# Designing a nanobody against a TrbM/KikA/MpfK family protein

The target is a TrbM/KikA/MpfK family conjugal transfer protein from Paraburkholderia.

Target sequence: MKKVIATLVIAASGFVIDTSAHASDACETIICLAGLLQGSGGGSECDSAVAEYFDIVPTRHGHPDLSAMPKQRLAFLNQCSSDVGTWKTDINNAYGQTY

Starting nanobody, numbered sequentially rather than by an antibody scheme: QVQLQESGGGLVQPGGSLRLSCAASGSISDKNYLGWYRQAPGKQREPVAISISEDDAFYAEPVKGRFTISRDNAQNKVYLQMNSLKPEDTAVYYCWLFDSRSGSESWGQGTQVTVSS

Here is the predicted structure of the unmutated complex.
């Protein structure tokens, strides 16, 4: 079951918030998406980190919830504690409602 | 764990240039993101330039157009060419390596860059 059902994964999201693997995923995601914002291809090494962010698609009544989506995506990026300047905000402003 | 050693820092006048080098103790490849961070006195460390692969790099906004990162995987080196230096570029510059396979980070000890007239 992939993160297409991100709302259900987020309902069990204690795993995501509590795991060091997800924290390291968030930091890599920020690096890769900051590159994407600037026209960098990122290469195949960024594919899964980028997918982690875009797979967060909460639904309501069977449709993407565009109000919840950027909030949950920003919460994911905030799992990275590294100092990344403005990149969390920049990424989420640009891509927070893209699915 | 890969060890990183920076060199090339120093004192330079505004408008001048410096080239930083970083030697890695182990093999680097396109499985490694490489980069440069900097920390000014009293500020938090911030990213400056990131090399995702030998052909892919991006920059923090304040240094775009002035700094160029490059890497040589065969020689286990990463470089930062810094042009048109400004006093606000004064900081300790750290080489950084991220291993995309393990998720681990490595940091150099830093090299001081001072831009002052």
């Amino acid at each position: 079951m992939k993160k297409v059902i991100a709302t259900l994964v987020i309902a069990a999201s204690g795993f995501v918030i509590d795991t060091s693997a997800h924290a390291s995923d968030a930091c890599e995601t920020i690096i890769c998406l900051a590159g994407l914002l600037q026209g960098s291809g990122g290469g195949s090494e960024c594919d899964s980190a980028v997918a982690e962010y875009f797979d967060i698609v909460p639904t309501r009544h069977g449709h993407p919830d565009l109000s919840a989506m950027p909030k949950q995506r920003l919460a994911f990026l905030n799992q990275c504690s590294s100092d990344v300047g403005t990149w969390k905000t920049d990424i989420n402003n640009a891509y927070g409602q893209t699915y | 764990q890969v060890q990183l050693q920076e060199s090339g820092g120093g004192l330079v006048q505004p408008g001048g240039s410096l080239r930083l080098s970083c030697a890695a103790s182990g093999s680097i490849s396109d499985k490694n993101y490489l980069g440069w961070y900097r920390q000014a006195p009293g500020k938090q460390r911030e990213p400056v330039a990131i090399s995702i692969s030998e052909d892919d790099a991006f920059y923090a906004e304040p240094v775009k157009g002035r700094f160029t990162i490059s890497r040589d995987n065969a020689q286990n080196k990463v470089y930062l060419q810094m042009n048109s230096l400004k006093p606000e570029d004064t900081a300790v510059y750290y080489c950084w390596l991220f291993d995309s396979r393990s998720g681990s980070e490595s940091w150099g000890q830093g090299t001081q860059v001072t831009v002052s007239s």

Every structure and outcome here is a computed prediction, and none has been confirmed by experiment.

## The loops facing the target's E28 and E45

Problem: Step 1 combines S53T in the binder's CDR2 with S100G in its CDR3. S53 has no consistent partner, while S100 grazes target E28 and E45. How does the pair compare with the start?

Solution: It is predicted to stabilize the complex, and both mutations are kept. T53 brushes target G42 and E45, and G100 stays just within reach of E28. A hydrogen bond to target S40 is lost from binder D56 and gained by the backbone of A57, while F98 meets target I31. Neither mutation can be credited alone.

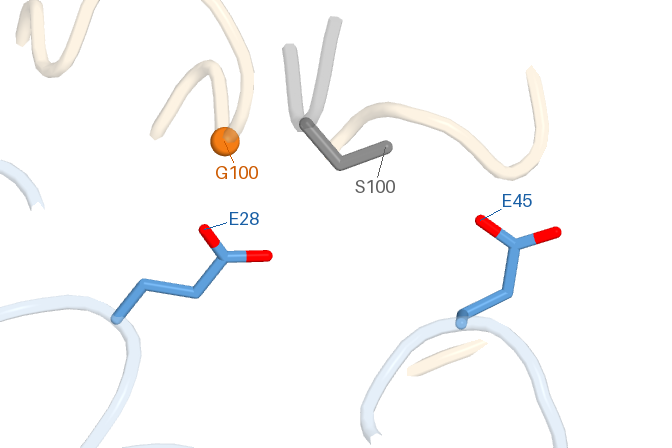
S100G, with the old side chain in gray, the new residue in orange, and target E28 and E45 in blue. In every panel, a dashed line is a polar contact in that particular model; the text goes by what most predictions agree on, which may be fewer bonds.

Problem: Binder Y33, in CDR1, hydrogen-bonds to target E28 and rests against E28, I31 and C32. What happens when step 2, Y33F, removes its hydroxyl?

Solution: The variant scores far below the best design so far and cannot be placed reliably on the target. Since the ring is retained, the bond from hydroxyl to carboxylate is probably an anchor.

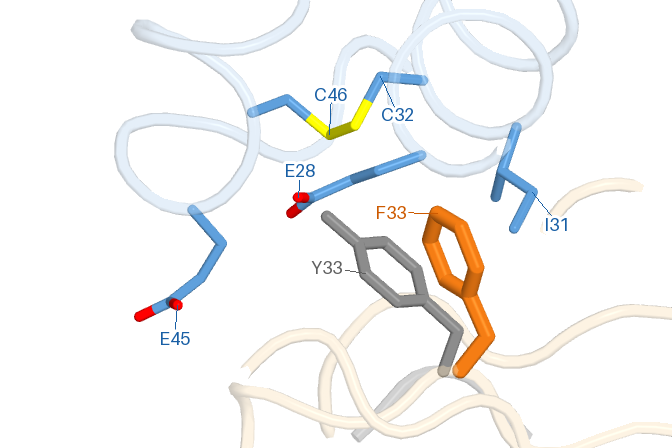
Y33F laid onto the earlier design's pose, with target E28, I31 and C32.

## Along the target's helix and glycine-rich loop

Problem: Step 3 makes T53S and F58I in CDR2. T53 lightly touches target G42 and E45, and F58 lies against A34, G35, Q38 and W87. What do the smaller side chains do?

Solution: Together they are predicted to be harmless, with no gain, and are not adopted. I58 keeps the ring's partners and adds target I31, while binder F98 loses I31 and S53 has no lasting contact. An aliphatic side chain appears adequate for this largely nonpolar patch.

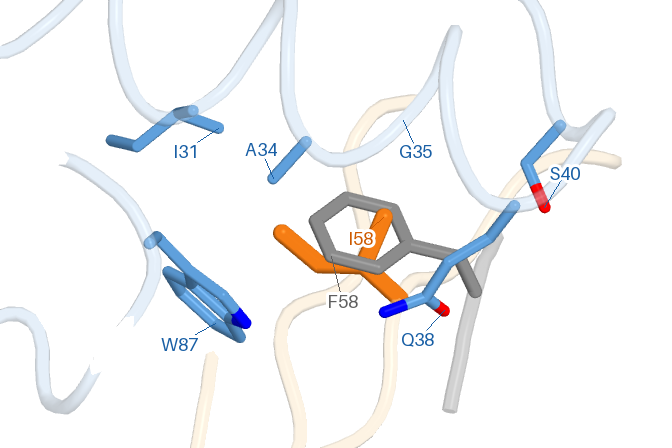
F58I among target I31, A34, G35, Q38 and W87.

Problem: F98 in CDR3 leans on target C27, E28 and I31. Does adding a hydroxyl in step 4, F98Y, matter?

Solution: The variant scores about level with the best design so far, which stays. Y98 retains those neighbors and hydrogen-bonds to target D25. The new bond may only repay the cost of taking polar groups out of water.

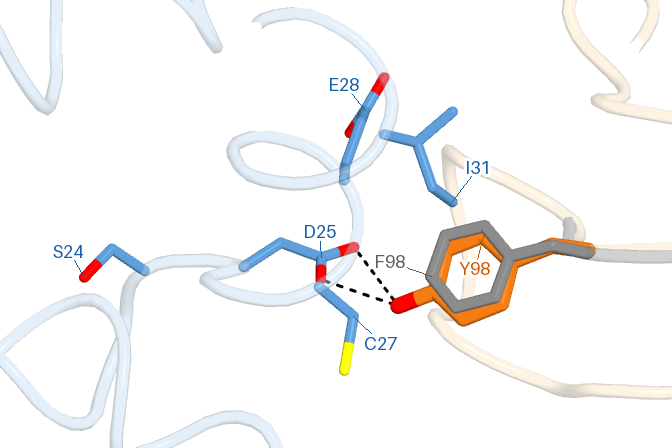
F98Y beside target D25, C27, E28 and I31.

Problem: D56 in CDR2 sits against target S40 and G42 and hydrogen-bonds to the G42 backbone. How does step 5, D56S, fare?

Solution: By the score it is roughly a tie, so D56 remains. Serine bonds to the backbone of target S40 and G41 instead, apparently trading one polar hold on the loop for another.

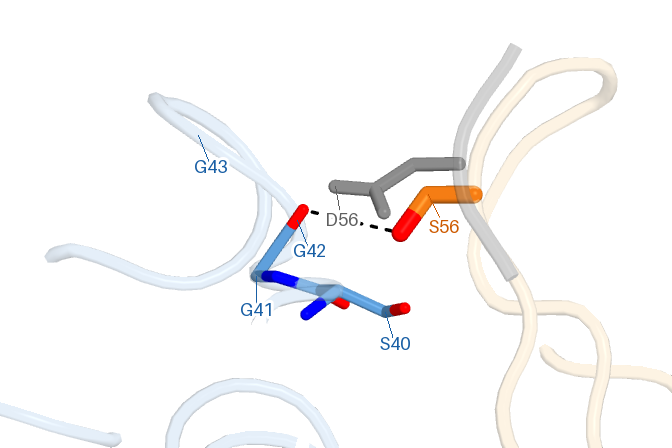
D56S at target S40, G41 and G42.

Problem: Step 6 tries D56L at the same aspartate, beside target S40 and G42. What does a hydrophobic side chain do here?

Solution: It underperforms in silico and is dropped. L56 still touches both residues but cannot hydrogen-bond through its side chain, which suggests that this loop's exposed backbone prefers a polar partner.

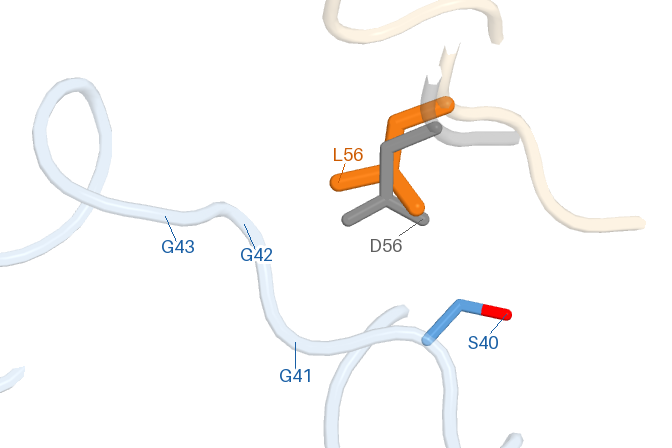
D56L at target S40, G41 and G42.

Problem: Step 7 pairs F58N with E105T. Binder F58 covers target A34, G35, Q38 and W87, and E105 in CDR3 hydrogen-bonds to target S82. What follows?

Solution: The pair is predicted to destabilize the complex severely, and no dependable binding arrangement emerges. A polar amide plausibly suits the patch around W87 poorly, but changing the partner of S82 could also contribute.

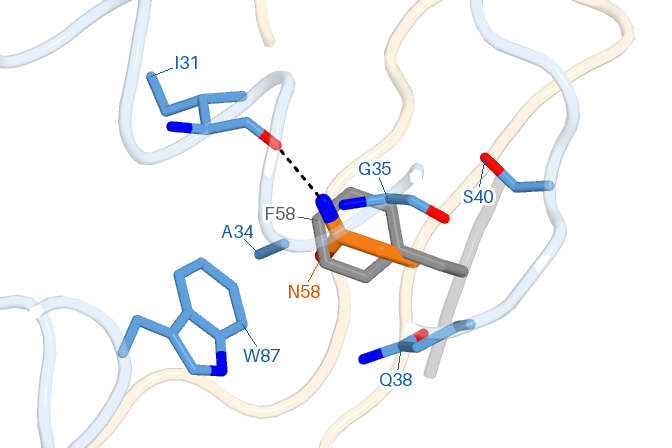
F58N with target A34, G35, Q38 and W87.

## CDR1 and the aromatic positions

Problem: K31 in CDR1 makes only glancing contact with target E45 in the best design so far. What is the effect of step 8, K31N?

Solution: The mutation is predicted to be harmful. N31 grazes E45 too, so contacts do not explain the result. Lysine's positive charge may attract this acidic surface even without close contact.

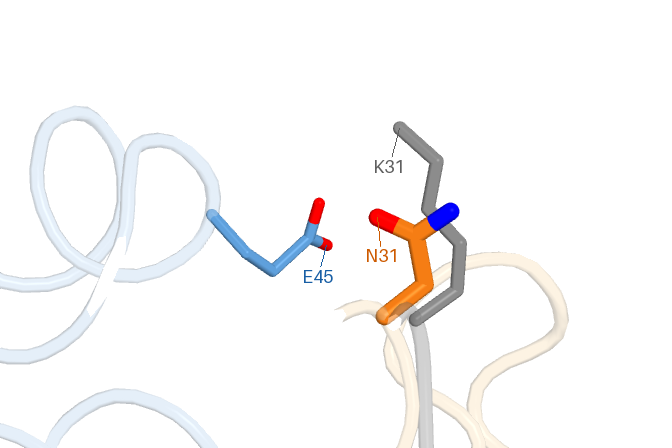
K31N near target E45.

Problem: Step 9 combines Y33F with D56Y. Binder Y33 hydrogen-bonds to target E28, and D56 to the backbone of target G42. How do the mutations behave together?

Solution: The variant is far inferior by the score, and its position on the target is uncertain. Y33F alone already causes a large loss, so little can be learned about D56Y.

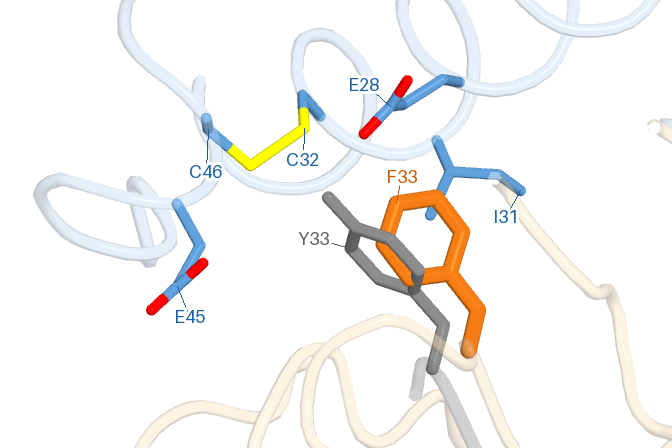
Y33F with target E28, I31 and C32.

Problem: Step 10 joins F58I and F98Y, leaving T53 in place. F58 contacts target A34, G35, Q38 and W87, while F98 contacts C27, E28 and I31. What does this combination give?

Solution: It outperforms the best design so far in silico and replaces it. I58 adds target I31 to the old contacts, and Y98 now rests only on C27. Binder I50 and I52 also reach I31, and T53 takes over from I52 against target G42. Closer hydrophobic packing around I31 is a likely reason. Neither mutation brings a gain in its earlier setting, so the benefit seems to depend on the combination.

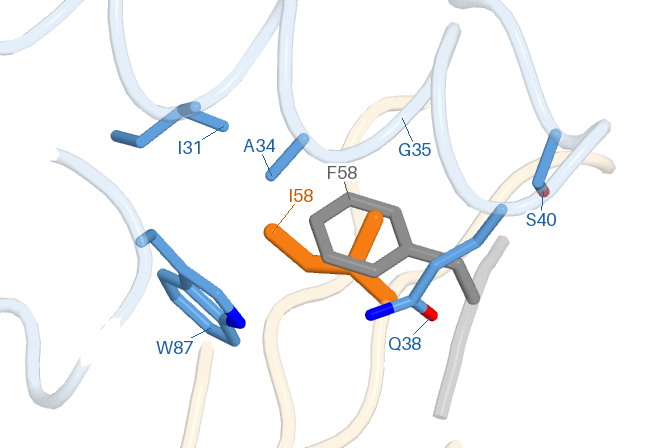
F58I among target I31, A34, G35, Q38 and W87.

Problem: Step 11 makes A57T in CDR2 and the reversion Y98F. The A57 backbone hydrogen-bonds to target S40, and Y98 touches target C27. Where does this variant land?

Solution: It scores far below the step 10 design. T57 keeps the backbone bond, and F98 meets target S24 and E28. In the framework, Y37 loses its hold on target D83, and P47 loses G85. The binder may have shifted, though either mutation could be responsible.

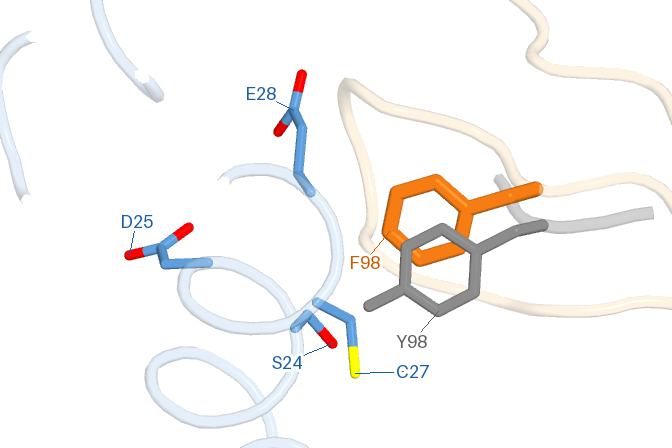
Y98F beside target S24, C27 and E28.

Problem: Step 12 is Y33L, replacing the tyrosine that bonds to target E28 and lies over I31 and C32. How does leucine compare?

Solution: It is predicted to be very harmful. L33 retains only I31, so hydrophobic character alone seems insufficient at a position that also serves a carboxylate.

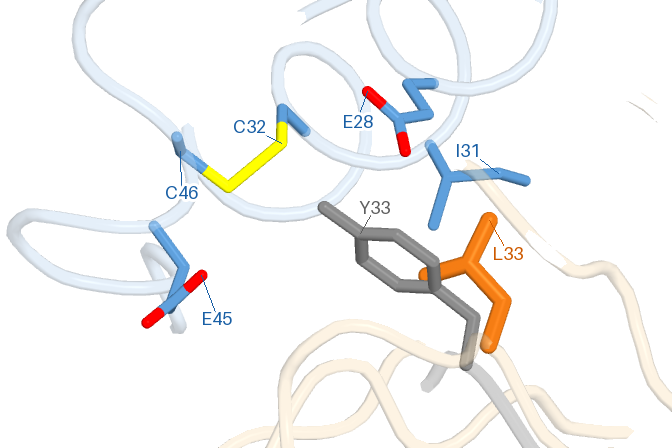
Y33L with target E28, I31 and C32.

Problem: Step 13 couples Y33V with G103I. Y33 engages target E28, I31 and C32, whereas G103 in CDR3 has no regular partner. What do two branched side chains bring?

Solution: They underperform by a wide margin in silico, leaving no trustworthy model of the complex. Losing the tyrosine is the likely cause, given the other mutations at position 33, but G103I is not tested separately.

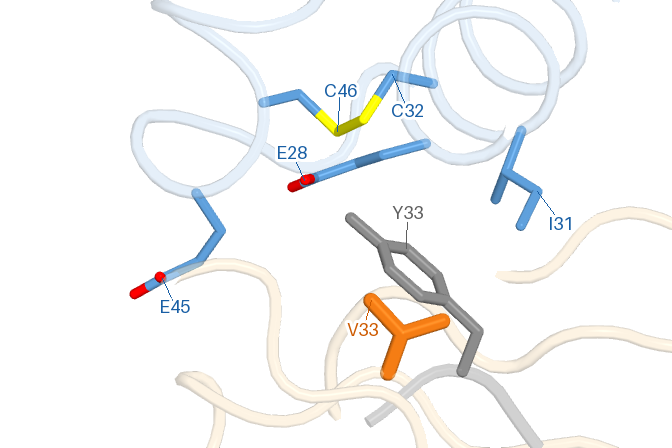
Y33V with target E28, I31 and C32.

## The charged positions and the CDR2 face

Problem: Step 14 introduces K31Y and G100Y. In the best design so far, K31 forms a salt bridge with target E45, and G100 skims target E28. How are the tyrosines received?

Solution: A large destabilization is predicted, and the binder's placement becomes unreliable. Lost charge at 31, crowding at 100, or both could account for it.

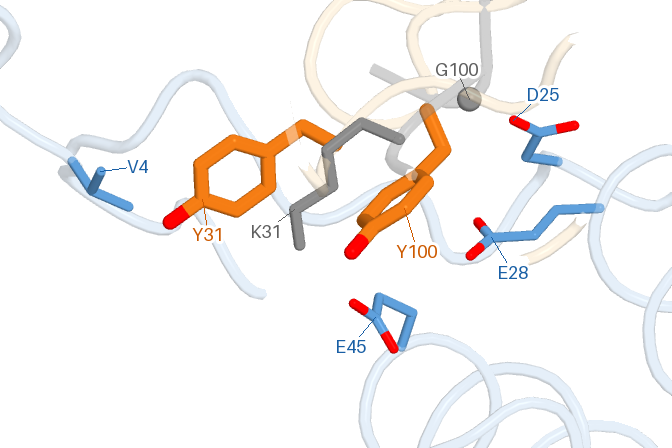
G100Y and K31Y with target D25, E28 and E45.

Problem: R101 in CDR3 makes no persistent contact with the target. What does step 15, R101I, change?

Solution: The variant is inferior by the score. I101 finds no partner either, and binder D56 loses a hydrogen bond to target S40. Local contacts offer no explanation, although removing a positive charge near an acidic surface or altering the loop's shape might.

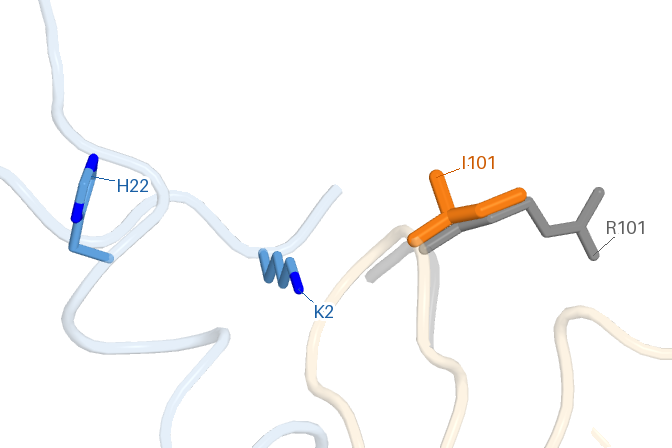
R101I with target K2 and H22.

Problem: Step 16 applies D56S to the design carrying I58 and Y98. Here D56 hydrogen-bonds to target S40 and lies along S40, G41 and G42. What does serine do in this setting?

Solution: It is predicted to be helpful and is carried forward. S56 keeps a bond to S40 and also bonds to the backbone of S40 and G41, while binder T53 loses its packing with G42. A small hydroxyl side chain probably fits this loop closely. Because the same mutation is neutral in step 5, its benefit appears to depend on the changes at 58 and 98.

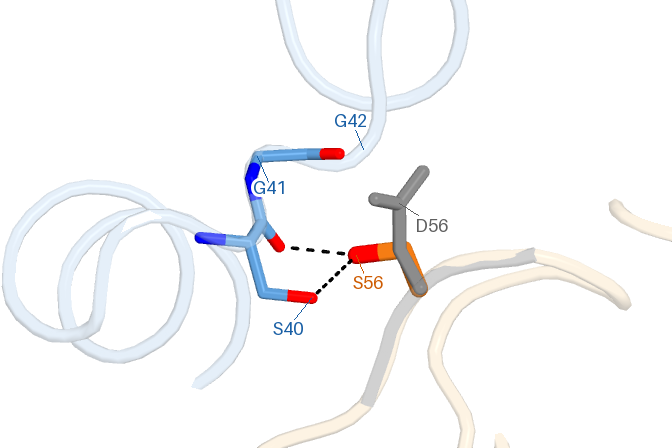
D56S beside target S40, G41 and G42.

Problem: Step 17 makes I50K and A57G in CDR2. I50 nestles against target I31 and W87, and the A57 backbone bonds to target S40. How does the complex respond?

Solution: It is predicted to be strongly destabilized. K50 keeps W87 but loses I31, while G57 preserves the backbone bond. Some contacts appear elsewhere, but binder D30 loses target E45, Y33 loses C32, and S56 loses its bond to the S40 backbone. A charge in the hydrophobic cluster is a plausible cause, though glycine's flexibility may share the blame.

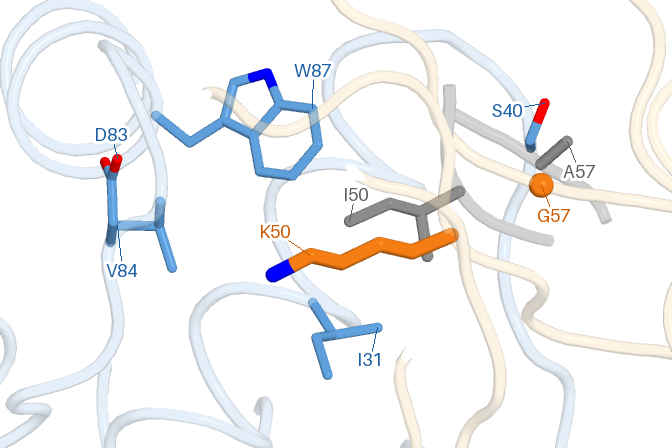
I50K and A57G with target I31, S40 and W87.

Problem: Step 18 combines S29T in CDR1 with G100R. S29 has no stable target contact, and G100 only brushes target D25 and E28. What is the net effect?

Solution: The pair scores below the best design so far and is discarded. T29 remains unengaged, while R100 forms salt bridges with target E28 and E45 and bonds to the E45 backbone. However, binder D30, Y33 and W96 lose contact with target E45, C32 and I31, respectively. Arginine's bulk may cost more packing than its charge repays, though its effect is not separated from that of S29T.

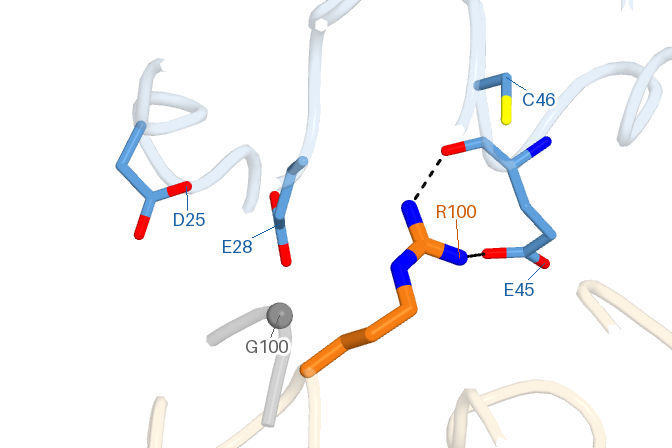
G100R with target D25, E28 and E45.

## The whole interface

The best design overall comes from step 16. It carries S53T, D56S, F58I, F98Y and S100G, scores far above the start, and has a confidently predicted interface.

Final sequence: QVQLQESGGGLVQPGGSLRLSCAASGSISDKNYLGWYRQAPGKQREPVAISITEDSAIYAEPVKGRFTISRDNAQNKVYLQMNSLKPEDTAVYYCWLYDGRSGSESWGQGTQVTVSS

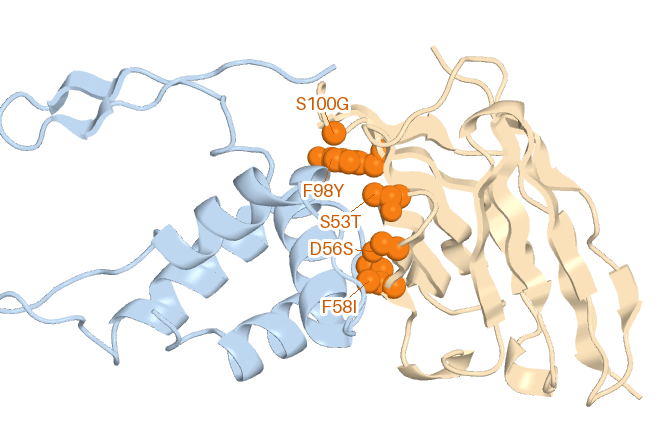
The final complex, with the target in pale blue, the binder in pale orange, and side chains that differ from the start as orange spheres.

The predictions favor a tyrosine at binder position 33, where one side chain can hydrogen-bond to target E28 and cover I31 and C32. They also favor a hydrophobic cluster around target I31, supplied by binder I50, I52, I58 and W96, with I50 and I58 extending to target W87. The gain from I58 comes in combination with Y98, which lies against target C27.

At the target's S40 to G42 loop, the preference is for a small hydrogen-bonding side chain at 56, with serine ahead once I58 and Y98 are present. The backbones of binder A57 and Y59 add bonds to target S40 and Q38. Opposite the acidic patch, the predictions favor keeping K31 for target E45, along with a compact residue at 100 and the arginine at 101. Framework Y37 and P47, together with E105 in CDR3, hold the target's S82 to W87 stretch, although none is tested alone.

The predictions argue against replacing Y33, putting leucine at 56, or removing the positive charge at 31 or 101. Less directly, paired mutations warn against polar or charged side chains at 50 and 58, and against bulk at 100, even when it brings new salt bridges.